# Nanobody designs against the EphB2 fibronectin type-III domain

The target was the fibronectin type-III domain of mouse Ephrin type-B receptor 2.

Target sequence: APSAVSIMHQVSRTVDSITLSWSQPDQPNGVILDYELQYYEKELSEYNATAIKSPTNTVTVQGLKAGAIYVFQVRARTVAGYGRYSGKMYFQTMTE

Starting nanobody (both chains numbered sequentially): EVQLVESGGGLVQAGGSLRLSCVASGITVETANLAWYRQPPGNERDWVATIFLDVIDYADSVKGRFTVSRDNAKNTLYLQMNSLEPEDTATYYCWDTNNRIWGQGTLVTVSS

Structure prediction before any mutation:
């Protein structure tokens, strides 16, 4: 399985979206097939997390509340399965 | 122009404590999106803790033992490490998420 993705950064944001990009795992241990991003609003619990699959190391998350802080984690997948999730990354949408 | 400089690492016995410092320039620690990471010898860099505005969060492996804090007057981020275990041996890095800047790291060795 791939190693954990170490870092993620915000490429851009709006009042209702955040575009994120992340590093590939230091040790992919195979061909990276895709990534799974999980996110939830900080004020809510992780039980409310939404998952998004991305074939690349970037994604635009839409439908977000303005001025809210969201919690993000990502993991890579190979034929051997998913690696561990990254650490929790916090990003905020623009305020109205 | 953004710089992060870690210090405070060293050799400590299991069960001991250390406080790491990350002195910042070019940013304001009070509002910055900062994190601590660690890299055990021969392993990948692992997330330890995040501090951003009123958010402080920790990896499960360090909760209850590690505490992040700021000194805004010194523009410094701290990591207080208690009840250290050999598994905590690593080079510890400060990370500025928005500017994507790493510090150079400080080595912590925990002996059994």
């Amino acid at each position: 399985a791939p190693s954990a993705v170490s870092i993620m950064h915000q490429v851009s944001r709006t009042v209702d979206s955040i575009t994120l990009s992340w590093s590939q795992p230091d040790q992919p241990n195979g061909v990276i097939l895709d990534y799974e991003l999980q996110y939830y609003e900080k004020e809510l619990s992780e039980y409310n997390a939404t998952a998004i699959k991305s074939p690349t190391n970037t994604v635009t998350v839409q439908g977000l509340k303005a001025g809210a802080i969201y919690v993000f984690q990502v993991r890579a997948r190979t034929v051997a399965g998913y690696g561990r999730y990254s650490g929790k990354m916090y990003f905020q949408t623009m305020t109205e | 122009e953004v710089q992060l400089v870690e210090s405070g690492g060293g050799l400590v016995q299991a069960g001991g404590s250390l406080r790491l410092s990350c002195v910042a320039s070019g940013i304001t620690v009070e509002t910055a999106n900062l994190a601590w990471y660690r890299q055990p010898p021969g392993n990948e860099r692992d997330w330890v803790a995040t501090i951003f505005l009123d958010v402080i969060d920790y990896a499960d492996s360090v909760k209850g033992r590690f505490t992040v804090s700021r000194d805004n007057a010194k523009n410094t981020l701290y990591l207080q490490m208690n009840s250290l275990e050999p598994e905590d041996t690593a080079t510890y890095y400060c990370w500025d998420t928005n500017n994507r800047i790493w510090g150079q790291g400080t080595l912590v060795t925990v002996s059994s």

All structures and binding effects here are computed estimates that only experiments could confirm.

1. Changing binder Thr50 to Val in CDR2 was strongly favored by the calculation. Threonine had hydrogen-bonded to the backbone of target Lys88 and rested against target Tyr90. Valine gave up the bond but kept the ring contact, while binder Tyr37 gained packing against target Ser6. A methyl group probably suited the space beside the ring better than a hydroxyl. This design became the incumbent.

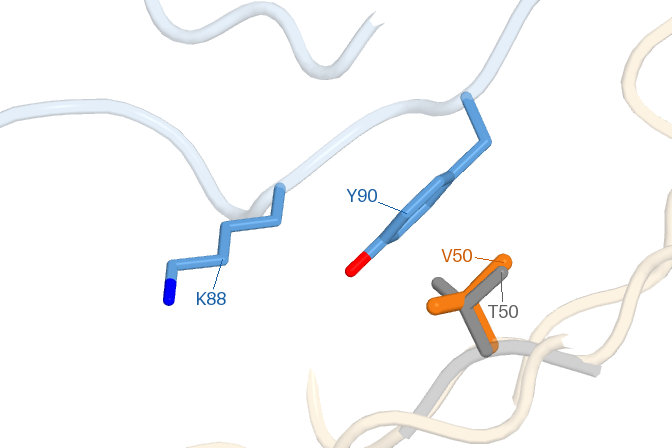
Thr50 to Val beside target Lys88 and Tyr90, with the old side chain gray, the new one orange and target residues blue. Throughout, dashed lines are the polar contacts of just the one model drawn; the text goes by what most predictions agree on, which may be fewer bonds.

2. With Leu53 to Asn in CDR2, the nanobody was expected to be a much weaker binder than the incumbent. Leucine had only grazed target Ile69 and Gln92, and asparagine made no lasting contact. Binder Tyr37 also lost its packing against target Ser6. The penalty seemed large for such light contacts, so leucine may also have supported the loop's shape.

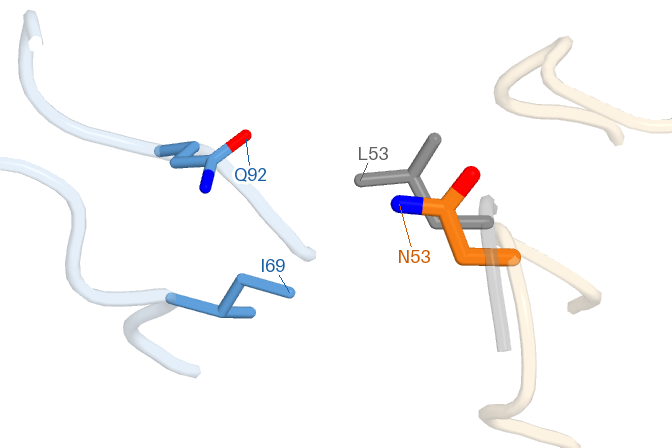
Leu53 to Asn, shown with target Ile69 and Gln92.

3. The calculation strongly disfavored Arg100 to His in CDR3. Arginine had both lain against target His9 and hydrogen-bonded to it. Histidine stayed in contact but bonded to the backbone of target Gln10 instead, which apparently did not replace what the long, charged side chain had offered.

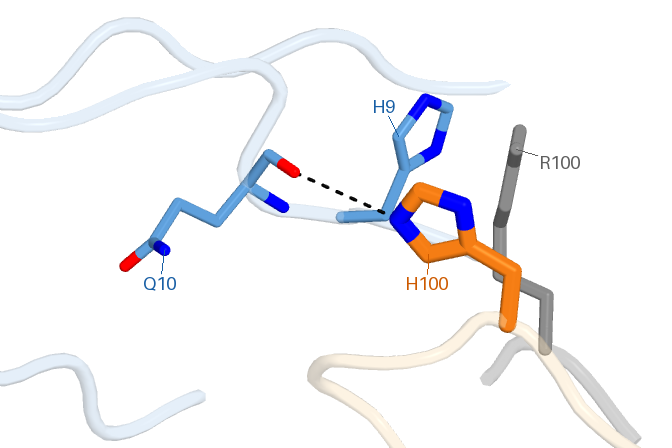
Arg100 to His, shown with target His9 and Gln10.

4. Phe52 to Val in CDR2 was expected to give a far weaker binder. Phenylalanine had nestled against target Tyr90, Phe91 and Gln92, and without it the nanobody could not be placed reliably on the target. Valine was probably too small to cover this largely aromatic stretch of strand.

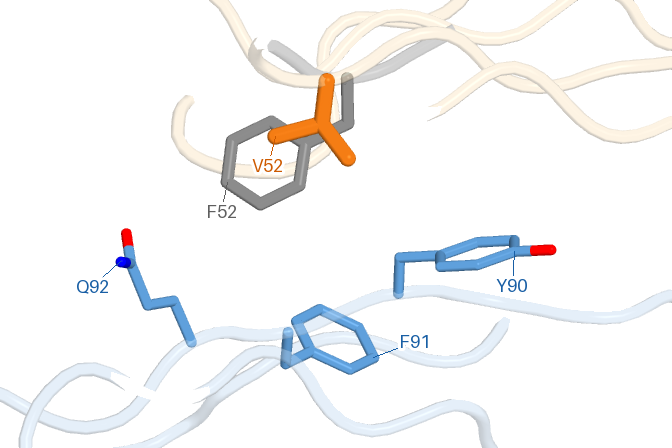
Phe52 to Val, shown with target Tyr90, Phe91 and Gln92.

5. Substituting binder Arg100 to Pro was heavily disfavored by the calculation. The hydrogen bond to target His9 disappeared, and close packing dwindled to a glancing contact. Proline has neither arginine's reach nor its hydrogen-bond donors, and it may also have strained CDR3.

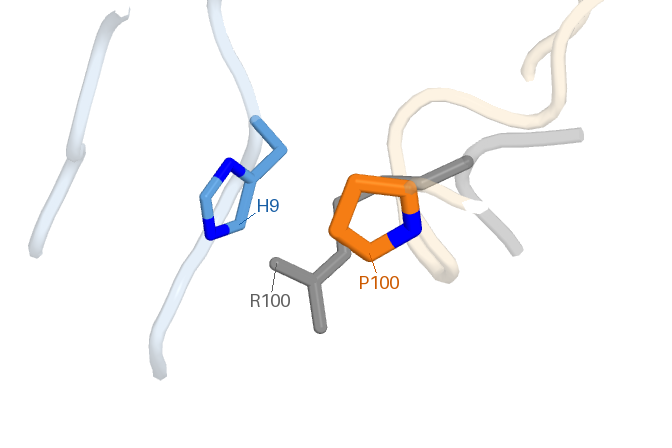
Arg100 to Pro, shown with target His9.

6. The design carrying Phe52 to Ile was expected to be a much weaker binder. The ring that had met target Tyr90, Phe91 and Gln92 was gone, and the modelled binding mode became uncertain. Isoleucine is larger than valine and also hydrophobic, which suggested that the site needed phenylalanine's broad, flat shape.

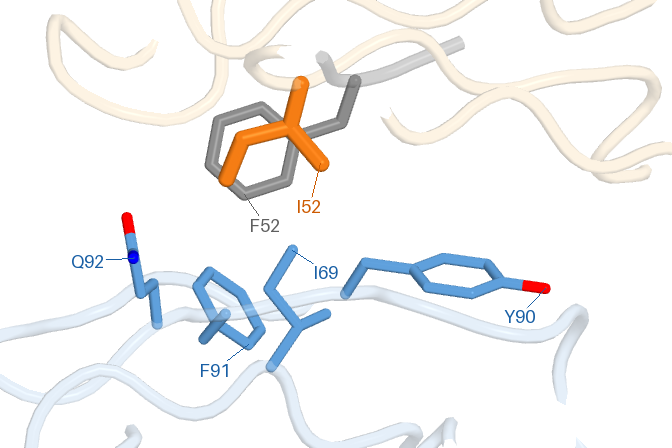
Phe52 to Ile, shown with target Ile69, Tyr90, Phe91 and Gln92.

7. Asp57 to Met in CDR2 was strongly disfavored by the calculation. In the incumbent, aspartate formed a salt bridge with target Lys88 and a hydrogen bond with target Tyr90, against which it also lay. The methionine design yielded no dependable complex, plausibly because a neutral, nonpolar chain could not replace these polar interactions.

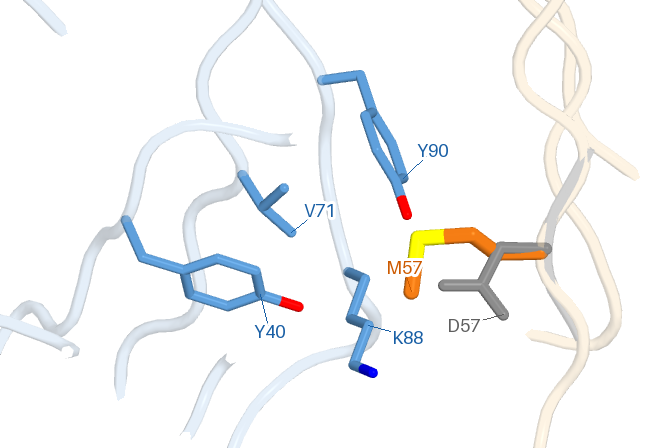
Asp57 to Met, laid onto the earlier design's pose, with target Tyr40, Val71, Lys88 and Tyr90.

8. A far weaker binder was also expected from Asp57 to Trp. The carboxylate that had engaged target Lys88 and Tyr90 gave way to a bulky, uncharged ring, and the nanobody's position was left in doubt. Any added surface apparently could not make up for the lost charge pairing.

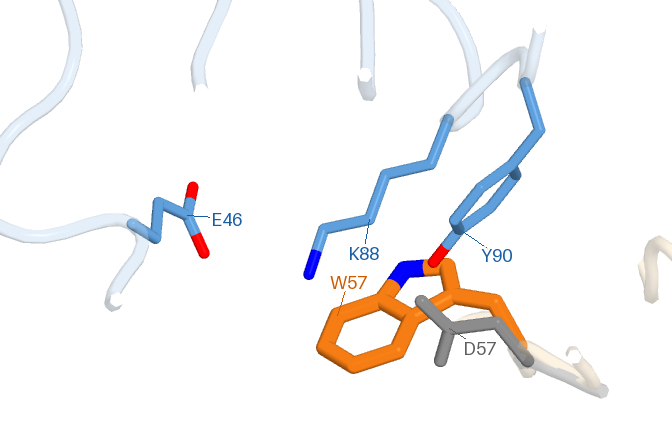
Asp57 to Trp, laid onto the earlier design's pose, with target Glu46, Lys88 and Tyr90.

9. The calculation disfavored Asp54 to Gln in CDR2. Aspartate had brushed target Lys42 and Ile69, whereas glutamine brushed only Ile69. Although no salt bridge had been seen, a negative charge near the lysine may have offered some attraction at the edge of the interface.

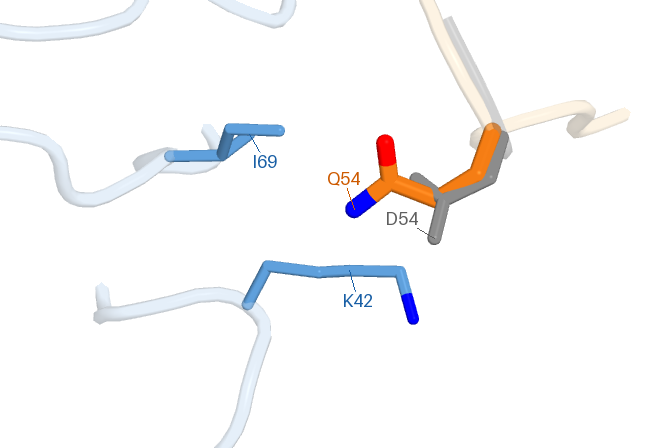
Asp54 to Gln, shown with target Lys42 and Ile69.

10. With Phe52 to Pro, the nanobody was expected to be a far weaker binder. No trustworthy arrangement of the complex emerged. Proline's small ring probably could not span target Tyr90, Phe91 and Gln92 as phenylalanine had, and its rigid backbone may have distorted CDR2.

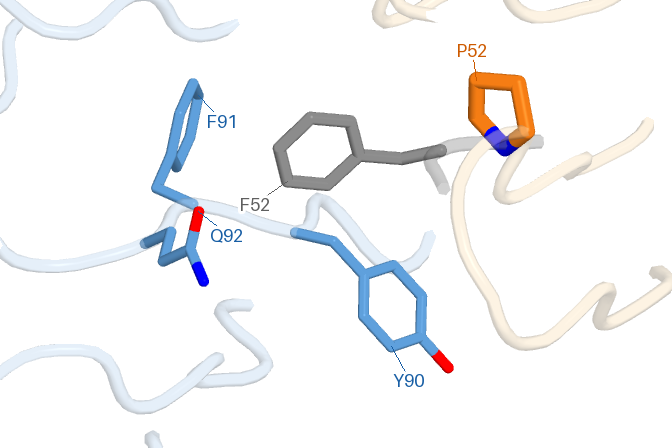
Phe52 to Pro, laid onto the earlier design's pose, with target Tyr90, Phe91 and Gln92.

11. Binder Asp57 to Thr was sharply disfavored by the calculation, and the docking became unreliable. Threonine is small and can hydrogen-bond, but it is shorter than aspartate and uncharged. Polarity alone therefore seemed insufficient for engaging target Lys88 and Tyr90.

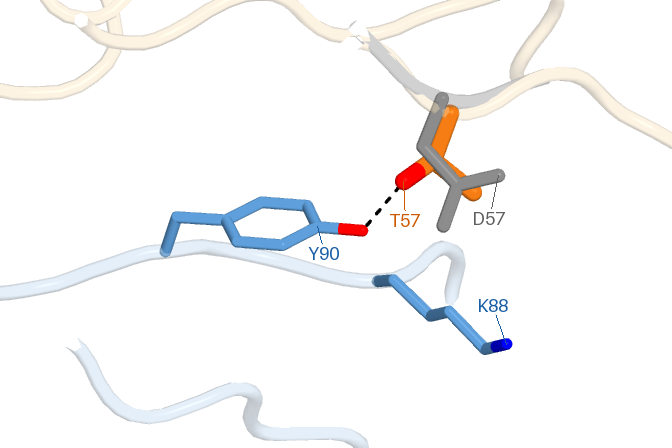
Asp57 to Thr, shown with target Lys88 and Tyr90.

12. Arg100 to Thr was expected to make the nanobody a much weaker binder. Threonine still sat against target His9 but made no hydrogen bond to it. Histidine and proline had lost the same bond, suggesting that arginine's length and polar tip mattered beyond simple contact.

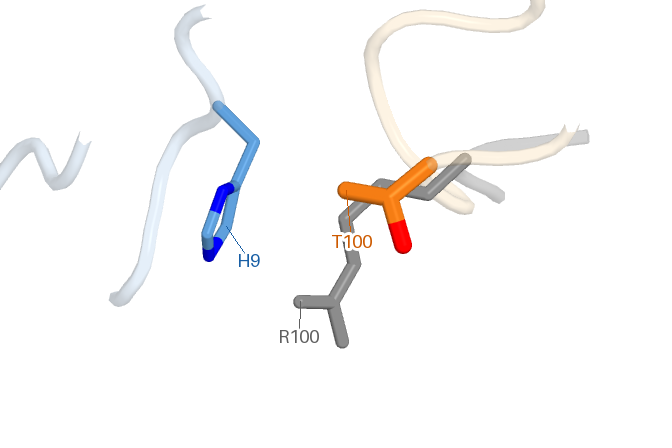
Arg100 to Thr, shown with target His9.

13. Asn98 to Asp in CDR3 was favored by the calculation. Both residues made only marginal contact with target Phe91, so the contacts did not explain the gain. The added negative charge may have acted at longer range or steadied the loop. This design, carrying Val50 and Asp98, became the incumbent.

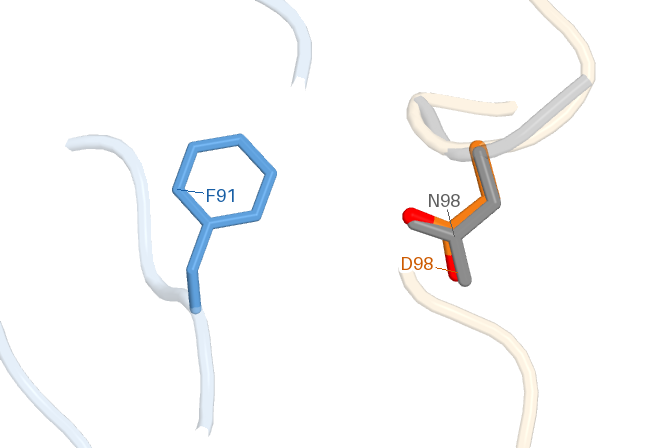
Asn98 to Asp, shown with target Phe91.

14. The design with Trp95 to Gln in CDR3 was expected to be a stronger binder than the new incumbent. Tryptophan had leaned on target Ile7, whereas glutamine hydrogen-bonded to the backbone of target Ser6. New packing appeared between binder Arg100 and target Ile7, binder Trp102 and target Ser6, and binder Glu44 and target Ser3. The slimmer side chain may have let its neighbors settle closer while satisfying an exposed backbone group. Gln95 joined Val50 and Asp98 in the incumbent.

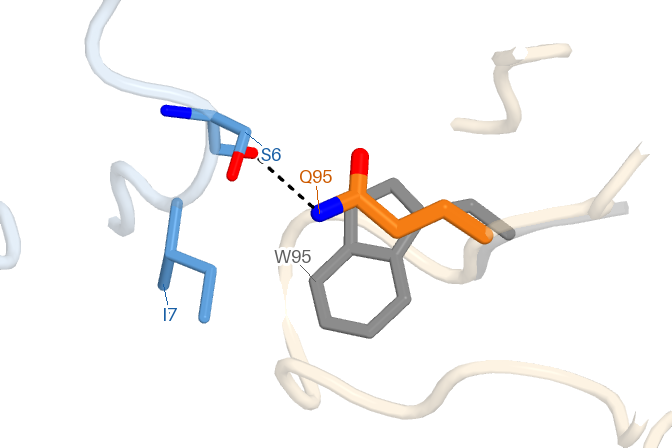
Trp95 to Gln, shown with target Ser6 and Ile7.

15. The calculation strongly disfavored binder Asp57 to Asn. Asparagine nearly matches aspartate in shape and can still hydrogen-bond, yet the complex could no longer be modelled with confidence. This was the clearest sign that the negative charge, paired with target Lys88 beside Tyr90, was what the position required.

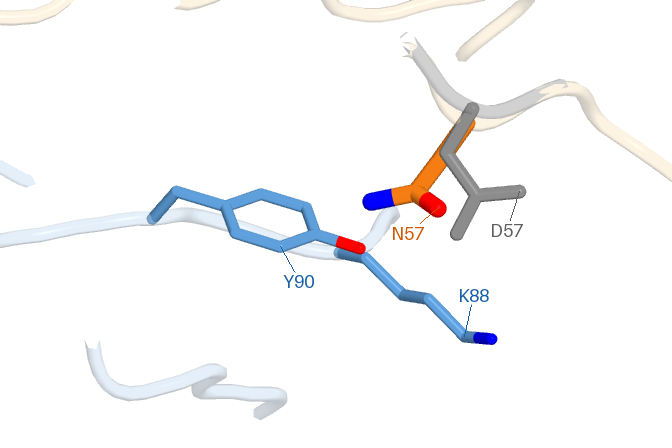
Asp57 to Asn, laid onto the earlier design's pose, with target Lys88 and Tyr90.

16. Phe52 to Val, now made in the updated incumbent, was again expected to give a far weaker binder. Phenylalanine had been lying against target Tyr90 and Phe91, and the valine design found no well-defined placement. The gains in CDR3 apparently had not relieved the dependence on this ring.

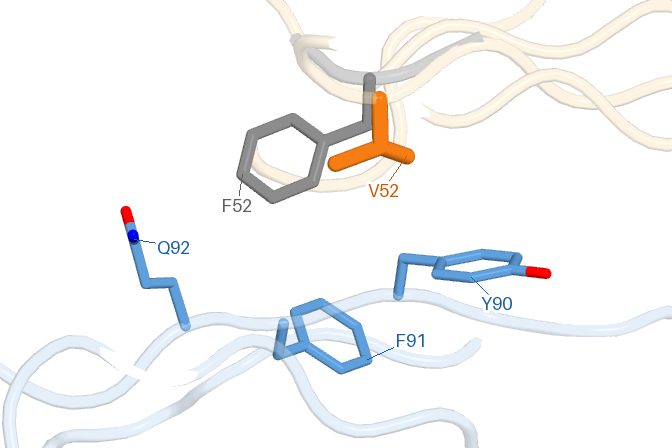
Phe52 to Val, laid onto the earlier design's pose, with target Tyr90, Phe91 and Gln92.

17. Ala32 to Gly in CDR1 was neither favored nor disfavored by the calculation. Neither residue kept up any contact with the target, so removing the methyl group probably left the interface undisturbed. The incumbent retained alanine.

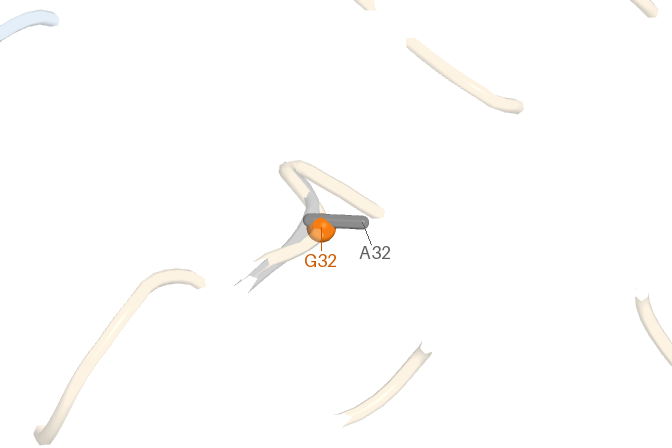
Ala32 to Gly, with no target residue close enough to be drawn.

The best design overall was design 14, combining Thr50 to Val, Asn98 to Asp and Trp95 to Gln. It was expected to be a much stronger binder than the starting nanobody, and its interface was predicted with confidence.

Final sequence: EVQLVESGGGLVQAGGSLRLSCVASGITVETANLAWYRQPPGNERDWVAVIFLDVIDYADSVKGRFTVSRDNAKNTLYLQMNSLEPEDTATYYCQDTDNRIWGQGTLVTVSS

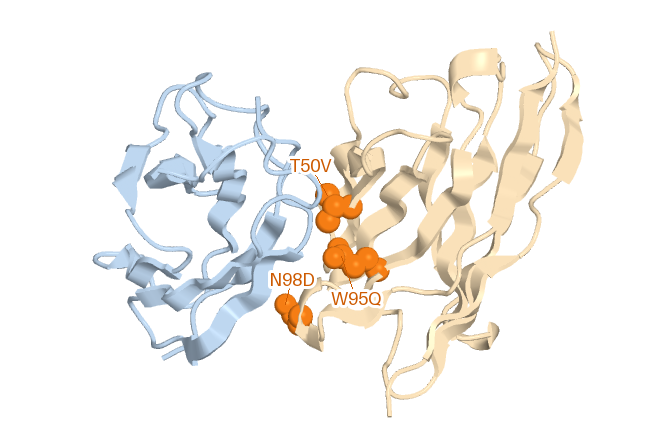
The final complex, with the target pale blue, the binder pale orange and side chains that differ from the start as orange spheres.

The predictions favored a binder whose CDR2 gathered around target Lys88, Tyr90 and Phe91. That called for a broad aromatic ring at binder position 52, a negatively charged aspartate at 57 and a small nonpolar side chain at 50. Around target Ser6, Ile7 and His9, they favored a slim hydrogen-bonding glutamine at binder position 95 and a long arginine at 100. In the final model, that arginine lay against Ile7 and His9 without its earlier hydrogen bond. At the margins, binder Leu53, Asp54 and Asp98 were each preferred to the one alternative tried.

Other contacts supported the final model but were never tested by substitution. Binder Asn33 and Tyr37 hydrogen-bonded to the target backbone at Tyr90 and Ser6, respectively, and framework Glu44 and Asp46 formed salt bridges with target Arg84. Binder Trp47 covered target Gly87 and Lys88, binder Val55 met target Lys42 and Tyr90, and binder Thr97 met target Phe91.

The changes to avoid, according to the predictions, were replacing the ring at binder position 52 with a smaller aliphatic residue, removing the charge at 57, shortening Arg100 and putting polar asparagine in place of Leu53.